# Designing a minibinder against an Actinomadura envelope stress protein

Our target was an Asp23/Gls24 family envelope stress response protein from Actinomadura.

Here is its sequence: MTARLTSDHGTTEIDDRVIVAIACRAAAETPGIGGVHGRFPGHRRGEGRPRGWTAAEGDLVSPRVRISVDYPASVREVTRRARTRIRDQVRALTGLRVGPVDIEVAALAQGRRSS

And the 69-residue starting minibinder: MSALELLGMIFKGAKNPSGISKKELKKLLKEAEKEAEKEEEKDPDFKEAFKAAMKLLKKKYKKYEKENS

Backbone model:
């Protein structure tokens, strides 16, 4: 699936992997983020959980990113900052419209506490 | 220049190929390839994004050149 951006030079298809990578990097640069969860646990290249993906409908994208939050940072505050940064970077770099940004918090640092 | 800024320049060129010369294209792609190699160990998914963006830029520029040759 790809996002499509129409311009004076026709339609430009933007690979969703690019959108996801931008979103993941923007998240990783957010203060309080411990990491963007992907193939990090276990060192395997399995078909495990994706670190990010996006829905795309025309020029509208809705990124989803998996993160860990460094204790003692506020999960609510960190995720809010991450959403803002992701939206700003995806919009600025690609020109796409950004819908809801979904942040999944991995249970990397909470082995003793469950949600 | 940050990796995200470099990626943005690649997209800017892909969206408007007429705004970038062949010389600038080669310089941009060379810088992007070098930056992508730095990312391979730390962020392989971001390296893949660089590769995809570079491929898109090359494709759009080649099409632009055909239309304006």
């Amino acid at each position: 699936m790809t996002a499509r951006l129409t311009s004076d030079h026709g339609t430009t298809e933007i690979d969703d992997r690019v959108i996801v990578a931008i979103a993941c990097r923007a998240a990783a640069e957010t203060p309080g983020i411990g990491g963007v969860h992907g193939r990090f646990p276990g060192h395997r290249r399995g078909e495990g959980r994706p670190r990010g993906w996006t829905a795309a409908e025309g020029d509208l994208v809705s990124p989803r990113v998996r993160i860990s939050v460094d204790y003692p940072a506020s999960v609510r505050e960190v995720t809010r900052r991450a959403r803002t940064r992701i939206r700003d970077q995806v919009r600025a770099l690609t020109g796409l419209r950004v819908g809801p940004v979904d942040i999944e918090v991995a249970a990397l640092a909470q082995g003793r506490r469950s949600s | 220049m940050s990796a995200l800024e470099l990626l943005g320049m690649i997209f800017k060129g892909a969206k408007n190929p007429s705004g970038i010369s062949k010389k600038e294209l080669k310089k941009l792609l060379k810088e992007a390839e070098k930056e992508a190699e730095k990312e391979e160990e730390k962020d392989p998914d971001f390296k893949e994004a660089f590769k995809a963006a570079m491929k898109l830029l090359k494709k759009k520029y080649k099409k632009y050149e055909k239309e304006n040759s």

The site centred on a target helix carrying nonpolar V18, A21 and I22 beside positively charged R25. Around it lay L93 on another helix, L5 and T12 on strands, and H9 and R51 in loops. Every structure and binding outcome here was computed rather than measured. Each step mutated the parent sequence, meaning the best binder so far.

## 1. Positions 4 and 45

With L to M at position 4 and D to E at position 45, the binder was predicted to hold the target more firmly. In helix 1, M4 kept leucine's contacts with target I22, R25 and L93 and also reached Q89. In helix 3, E45 preserved the salt bridge to target R51, which binder D43 now joined. Either longer side chain may have helped, and both were carried forward.

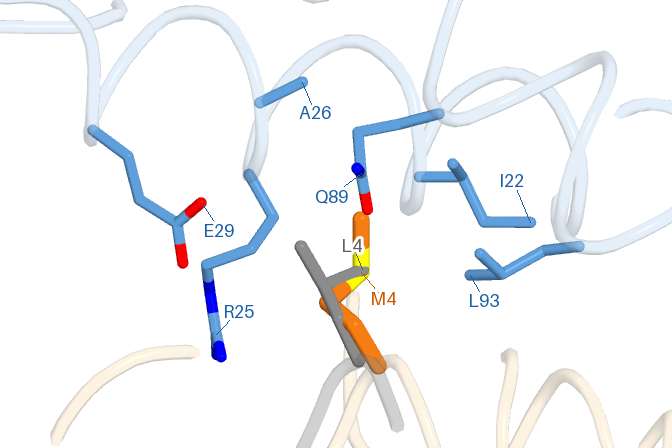
L to M at position 4 near target I22, R25, Q89 and L93, with the old side chain gray, the new orange and target residues blue. Dashes in these pictures mark polar contacts in a single prediction; the discussion ignores those that don't recur across predictions.

## 2. Positions 18 and 39

When S to I at position 18 and E to D at position 39 were introduced, the computed verdict was severe impairment. Loop residue S18 had hydrogen-bonded to target H9, and E39 in helix 2 had paired with target R25. Isoleucine cannot make that hydrogen bond and aspartate has less reach, but no reliable complex emerged to show which mattered.

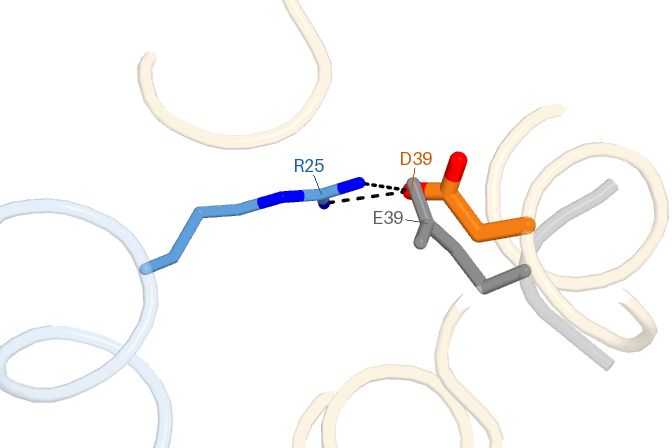
E to D at position 39, beside target R25.

## 3. Position 46

Here's what F to A at position 46 did: it sharply lowered predicted affinity. The helix 3 ring had rested against target A21 and R25, and without it the binder could not be placed with confidence. Alanine was probably too small to cover that surface.

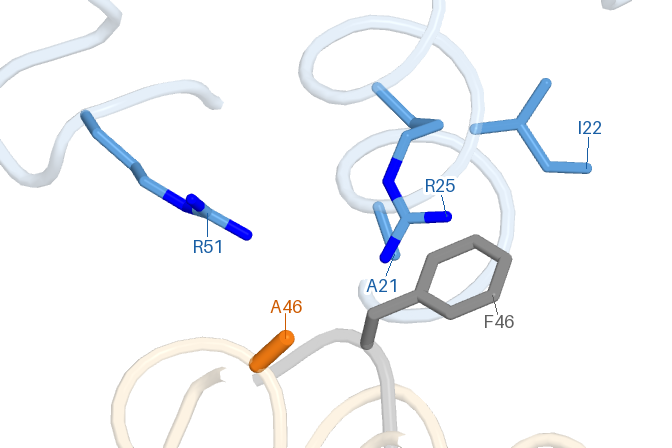
F to A at position 46, overlaid on the parent's pose near target A21 and R25.

## 4. Positions 45, 46 and 56

Benchmarked against the parent sequence, the variant with E to S at position 45, F to M at position 46 and L to H at position 56 ranked far lower for predicted binding. These helix 3 positions had met target R51, the A21/R25 patch and T12, respectively. Losing the acid facing R51 was a plausible cost, but the docking was uncertain and no single mutation could be blamed.

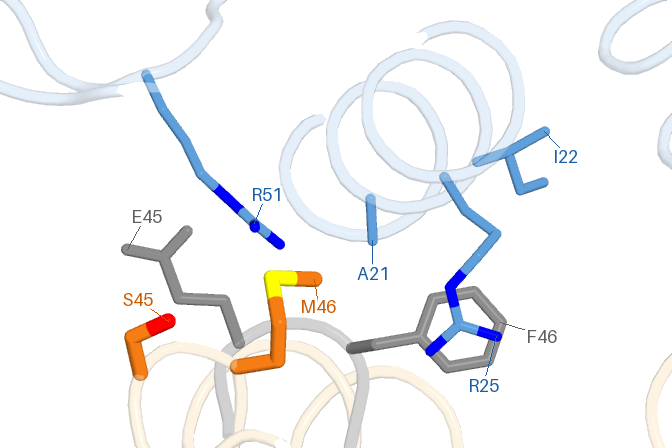
F to M at position 46 and E to S at position 45, overlaid on the parent's pose near target A21, R25 and R51.

## 5. Positions 17 and 43

With P to S at position 17 and D to W at position 43, the binder was expected to hold on far less firmly. Both sat in loops, P17 against target H9 and D43 bridging target R25 and R51. No dependable arrangement emerged. Trading an acid for a bulky ring may have hurt, as may losing proline's rigidity.

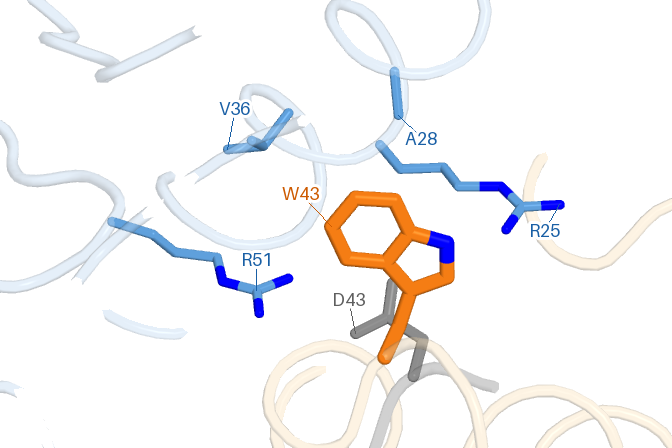
D to W at position 43, near target R25 and R51.

## 6. Positions 16, 39 and 60

When N to S at position 16, E to M at position 39 and K to R at position 60 went in, the predicted verdict was impairment. Loop residue S16 only grazed target H9, where asparagine had rested. In helix 3, R60 hydrogen-bonded to the target backbone at H9, whereas lysine had bonded at T11. Uncharged M39 lost the salt bridge to target R25, a likely contributor.

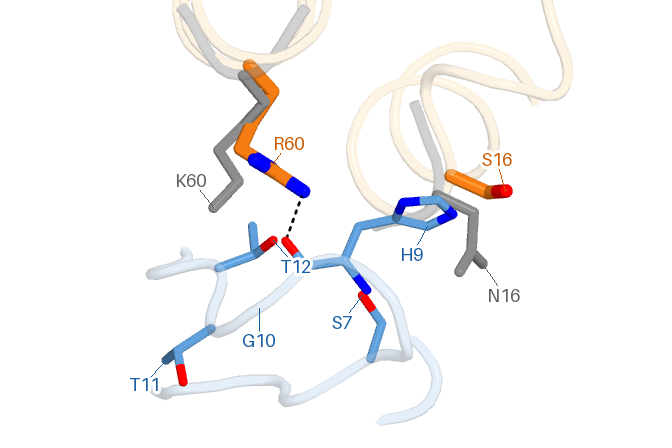
K to R at position 60 and N to S at position 16, near target H9 and T11.

## 7. Position 14

Here's what A to E at position 14 did: it greatly lowered computed affinity. This helix 1 alanine had just brushed target T12, and the variant had no trustworthy placement. So light a contact explained little, though a larger, charged side chain may have fitted poorly.

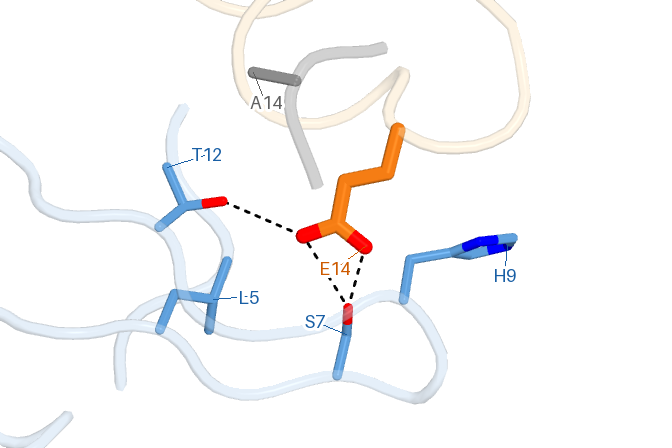
A to E at position 14, near target L5, H9 and T12.

## 8. Position 60

Against the parent sequence, K to Q at position 60 ranked higher for predicted binding. Lysine's bond to the target T11 backbone gave way to a hydrogen bond with target S7 and contact with T12. Binder F11 also reached target L93, and binder E67 bonded to target H9, while binder K15 and S18 lost hydrogen bonds. A neutral amide perhaps suited this polar edge, and Q60 was kept.

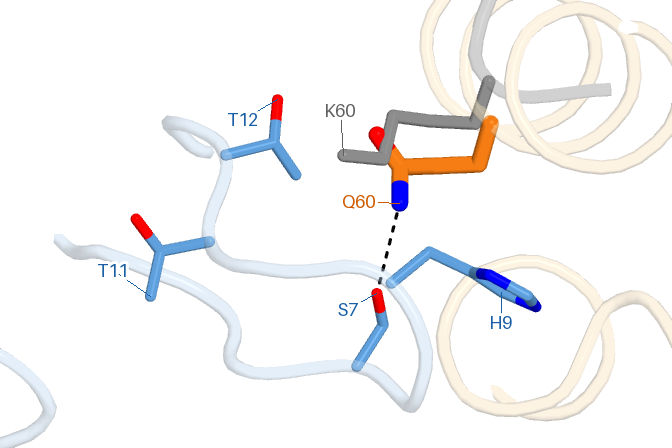
K to Q at position 60, among target S7, H9, T11 and T12.

## 9. Positions 59 and 60

With K to E at position 59 and Q to L at position 60, the modelled binder held the target about as firmly. Position 59 lost a faint contact with target T12. L60 still leaned on T12 but gave up the bond to target S7, suggesting that bond was dispensable. Neither mutation was kept.

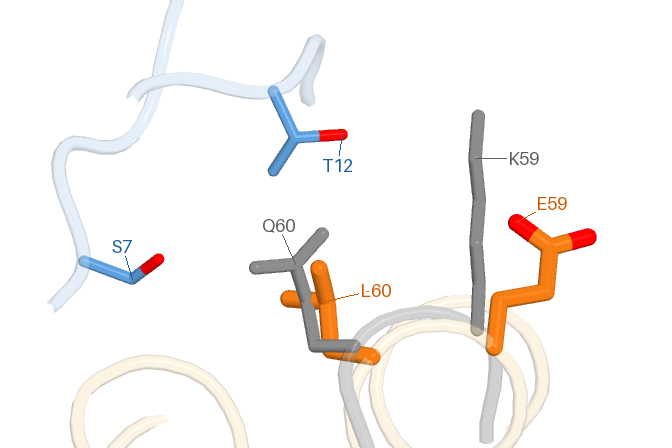
Q to L at position 60 and K to E at position 59, near target S7 and T12.

## 10. Positions 11, 15 and 46

When F to L at position 11, K to I at position 15 and F to M at position 46 were introduced, the predicted verdict was a large improvement. In helix 1, F11 had touched target I14, V18, L93 and T94, whereas L11 kept only V18. I15 retained target L5 and added T12, and M46 covered target A21 and R25 as the ring had. Binder Q60 and E67 lost their bonds to target S7 and H9.

Nonpolar isoleucine may have suited the strand surface better than lysine, or the slimmer replacements for the rings may have seated more easily. No mutation could be credited alone, and all three entered the parent sequence.

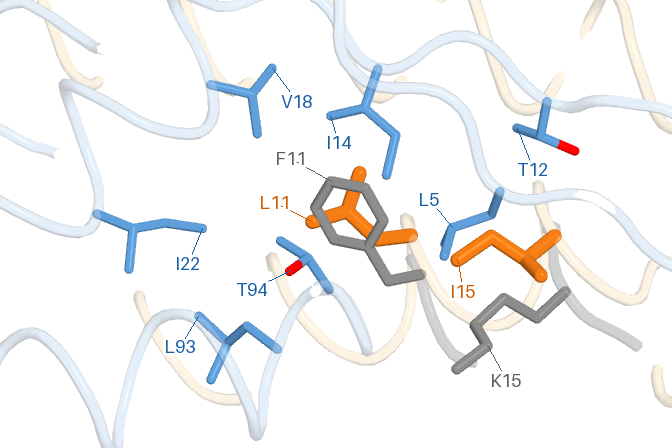
F to L at position 11 and K to I at position 15, near target L5, T12, I14 and V18.

## 11. Positions 15, 43 and 53

Here's what I to L at position 15, D to Q at position 43 and A to D at position 53 did: they lowered predicted affinity steeply. I15 had met target L5 and T12, D43 both target arginines, and A53, lightly, target V18. The variant's placement was unreliable. Removing charge beside the arginines, or adding it beside valine, could each have been costly.

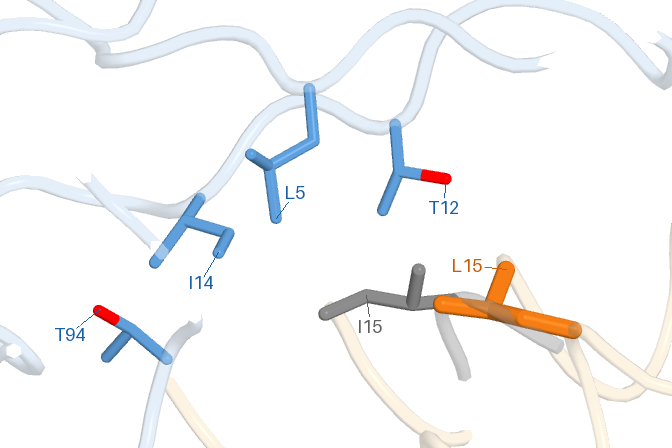
I to L at position 15, overlaid on the parent's pose near target L5 and T12.

## 12. Positions 3, 52 and 60

Compared with the parent sequence, A to T at position 3, A to I at position 52 and Q to N at position 60 together ranked about equally for computed binding. Position 3 still skimmed target R25, and N60 hydrogen-bonded to target T12, as the parent's Q60 now did. I52 extended alanine's contact with target D15 to R17 and V18, without evident benefit. None was retained.

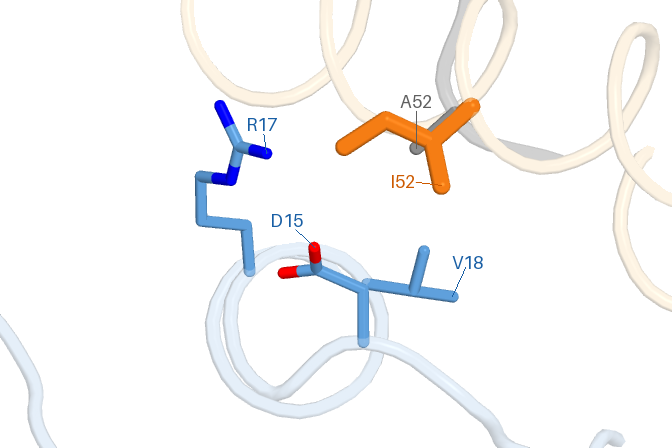
A to I at position 52, beside target D15, R17 and V18.

## 13. Positions 43, 45 and 56

With D to N at position 43, E to D at position 45 and L to Y at position 56, the predicted hold was far weaker. Neutral N43 lost the salt bridges to target R25 and R51. D45 still paired with R51 but no longer lay along it, and Y56 reached target I14 as well as T12. The lost charge was a suspect, but so was tyrosine's bulk.

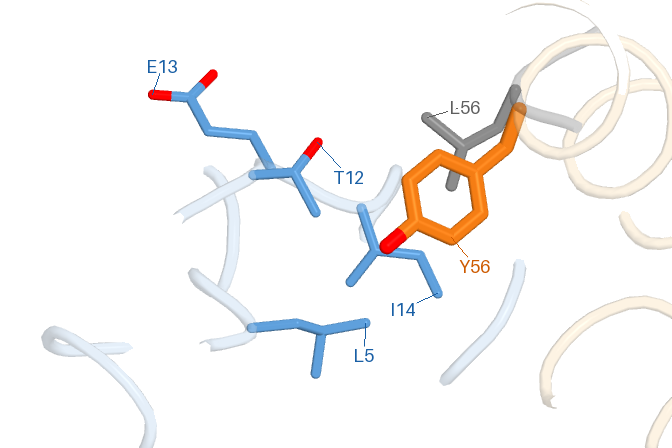
L to Y at position 56, near target T12 and I14.

## 14. Positions 4 and 39

When M to Q at position 4 and E to I at position 39 came in, the computed verdict was heavy impairment. Q4 stayed against target R25 and bonded to the I22 backbone, but left Q89 and L93. I39 lost the salt bridge to target R25. New hydrogen bonds, including binder S18's to target H9, apparently could not replace nonpolar contact and charge pairing.

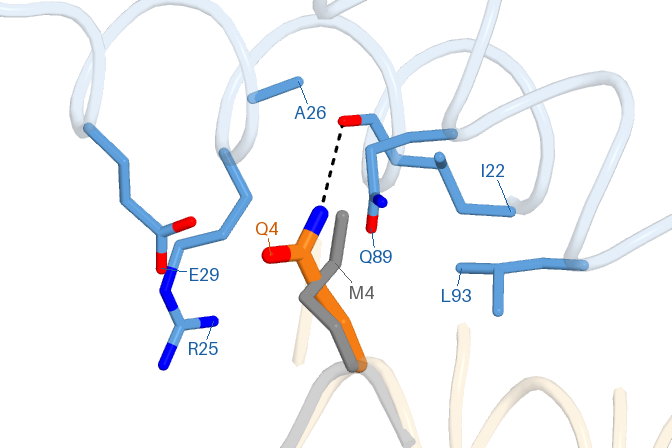
M to Q at position 4, near target I22, R25, Q89 and L93.

## 15. Positions 45, 46 and 49

Here's what E to D at position 45, M to Q at position 46 and A to L at position 49 did: they cut expected affinity sharply. D45 lost the salt bridge to target R51, Q46 traded packing against target A21 and R25 for a hydrogen bond to R25, and position 49 shifted from target V18 to A21. Aspartate had reached R51 in other designs, so polar Q46 or bulkier L49 may have unseated helix 3.

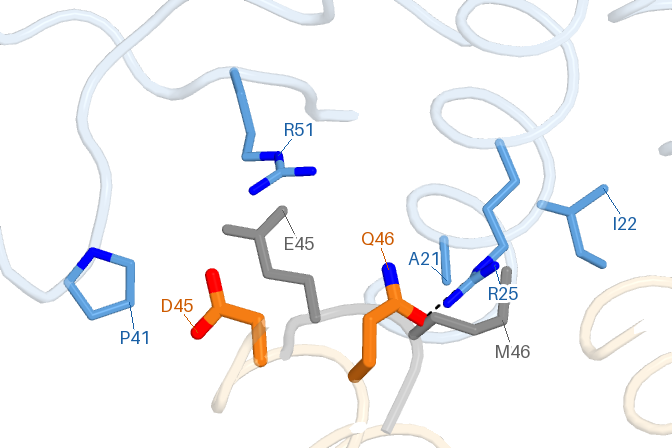
E to D at position 45 and M to Q at position 46, near target A21, R25 and R51.

## 16. Position 63

Benchmarked against the parent sequence, K to E at position 63 ranked about equally for predicted binding. A glancing contact from helix 3 to target H9 disappeared, while binder N16 settled against that histidine. The position seemed too peripheral for its charge to matter, and lysine stayed.

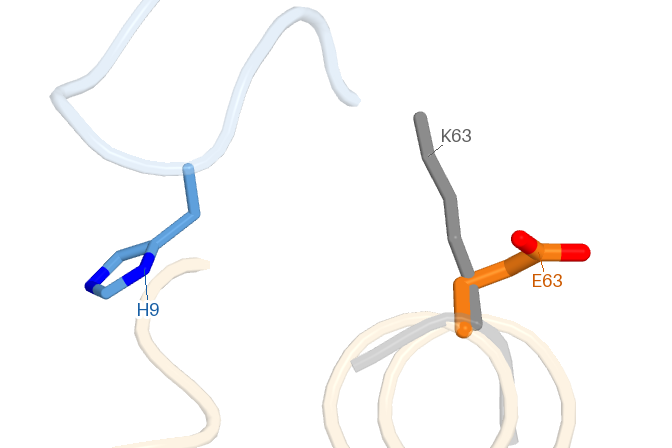
K to E at position 63, with target H9.

## 17. Positions 43 and 56

With D to E at position 43 and L to Y at position 56, the binder was predicted to hold far less firmly. E43 kept the salt bridges to target R25 and R51, and Y56 added hydrogen bonds to target T12 and the E13 backbone. These contacts did not explain the drop. Tyrosine also featured in step 13, which cast suspicion on it without isolating it.

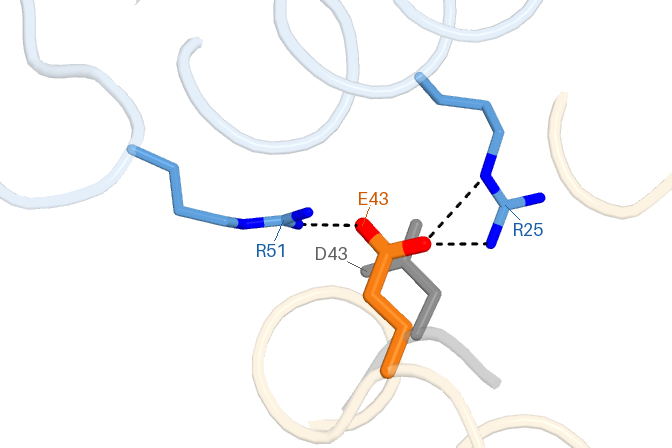
D to E at position 43, beside target R25 and R51.

## 18. Position 52

When A to Q at position 52 was introduced, the predicted verdict was essentially no change. Glutamine kept the contact with target D15 and added R17. As with isoleucine, there seemed to be room here but little reward for filling it, and alanine stayed.

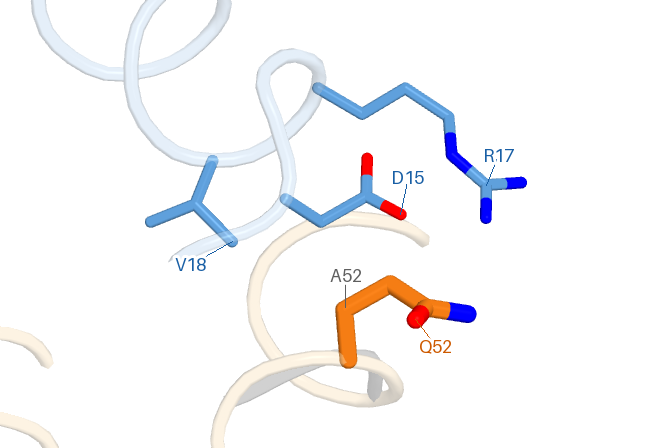
A to Q at position 52, near target D15, R17 and V18.

## 19. Position 45

Here's what E to R at position 45 did: it greatly lowered predicted affinity. Glutamate had formed a salt bridge with target R51, and the variant yielded no credible complex. Repulsion between the two arginines was the natural inference.

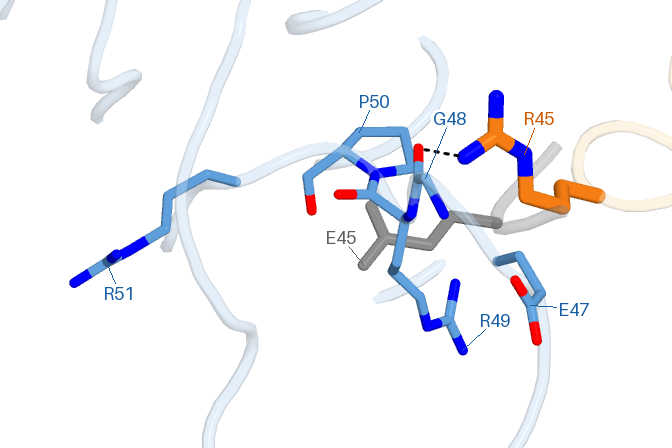
E to R at position 45, near target R49, P50 and R51.

## What the predictions favored

The best design came from step 10 and ranked far above the start for predicted binding, with a confidently modelled interface. It carried M4 and E45 from step 1, Q60 from step 8, and L11, I15 and M46 from step 10.

Here is its sequence: MSAMELLGMILKGAINPSGISKKELKKLLKEAEKEAEKEEEKDPEMKEAFKAAMKLLKKQYKKYEKENS

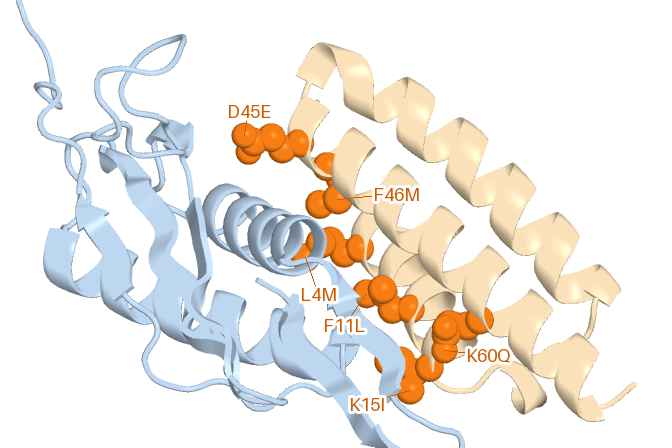
The final complex, with the target pale blue, the binder pale orange and side chains that differ from the start as orange spheres.

So what did this target want? The predictions favored a nonpolar binder face: M4 and L7 over target I22, L11 and small A49 over target V18, I15 and L56 against the target's strands, and a sizeable nonpolar residue such as M46 over target A21 and R25. Beside it, they favored acids at binder positions 39, 43 and 45, facing target R25 and R51. Neutral side chains suited position 60, while 52 and 63 tolerated change.

Single mutations argued against alanine at 46, glutamate at 14 and arginine at 45. Combined mutations suggested, less certainly, avoiding loss of those acids, a shorter acid at 39, glutamine at 4 or 46, and tyrosine at 56, even where the change brought new contacts.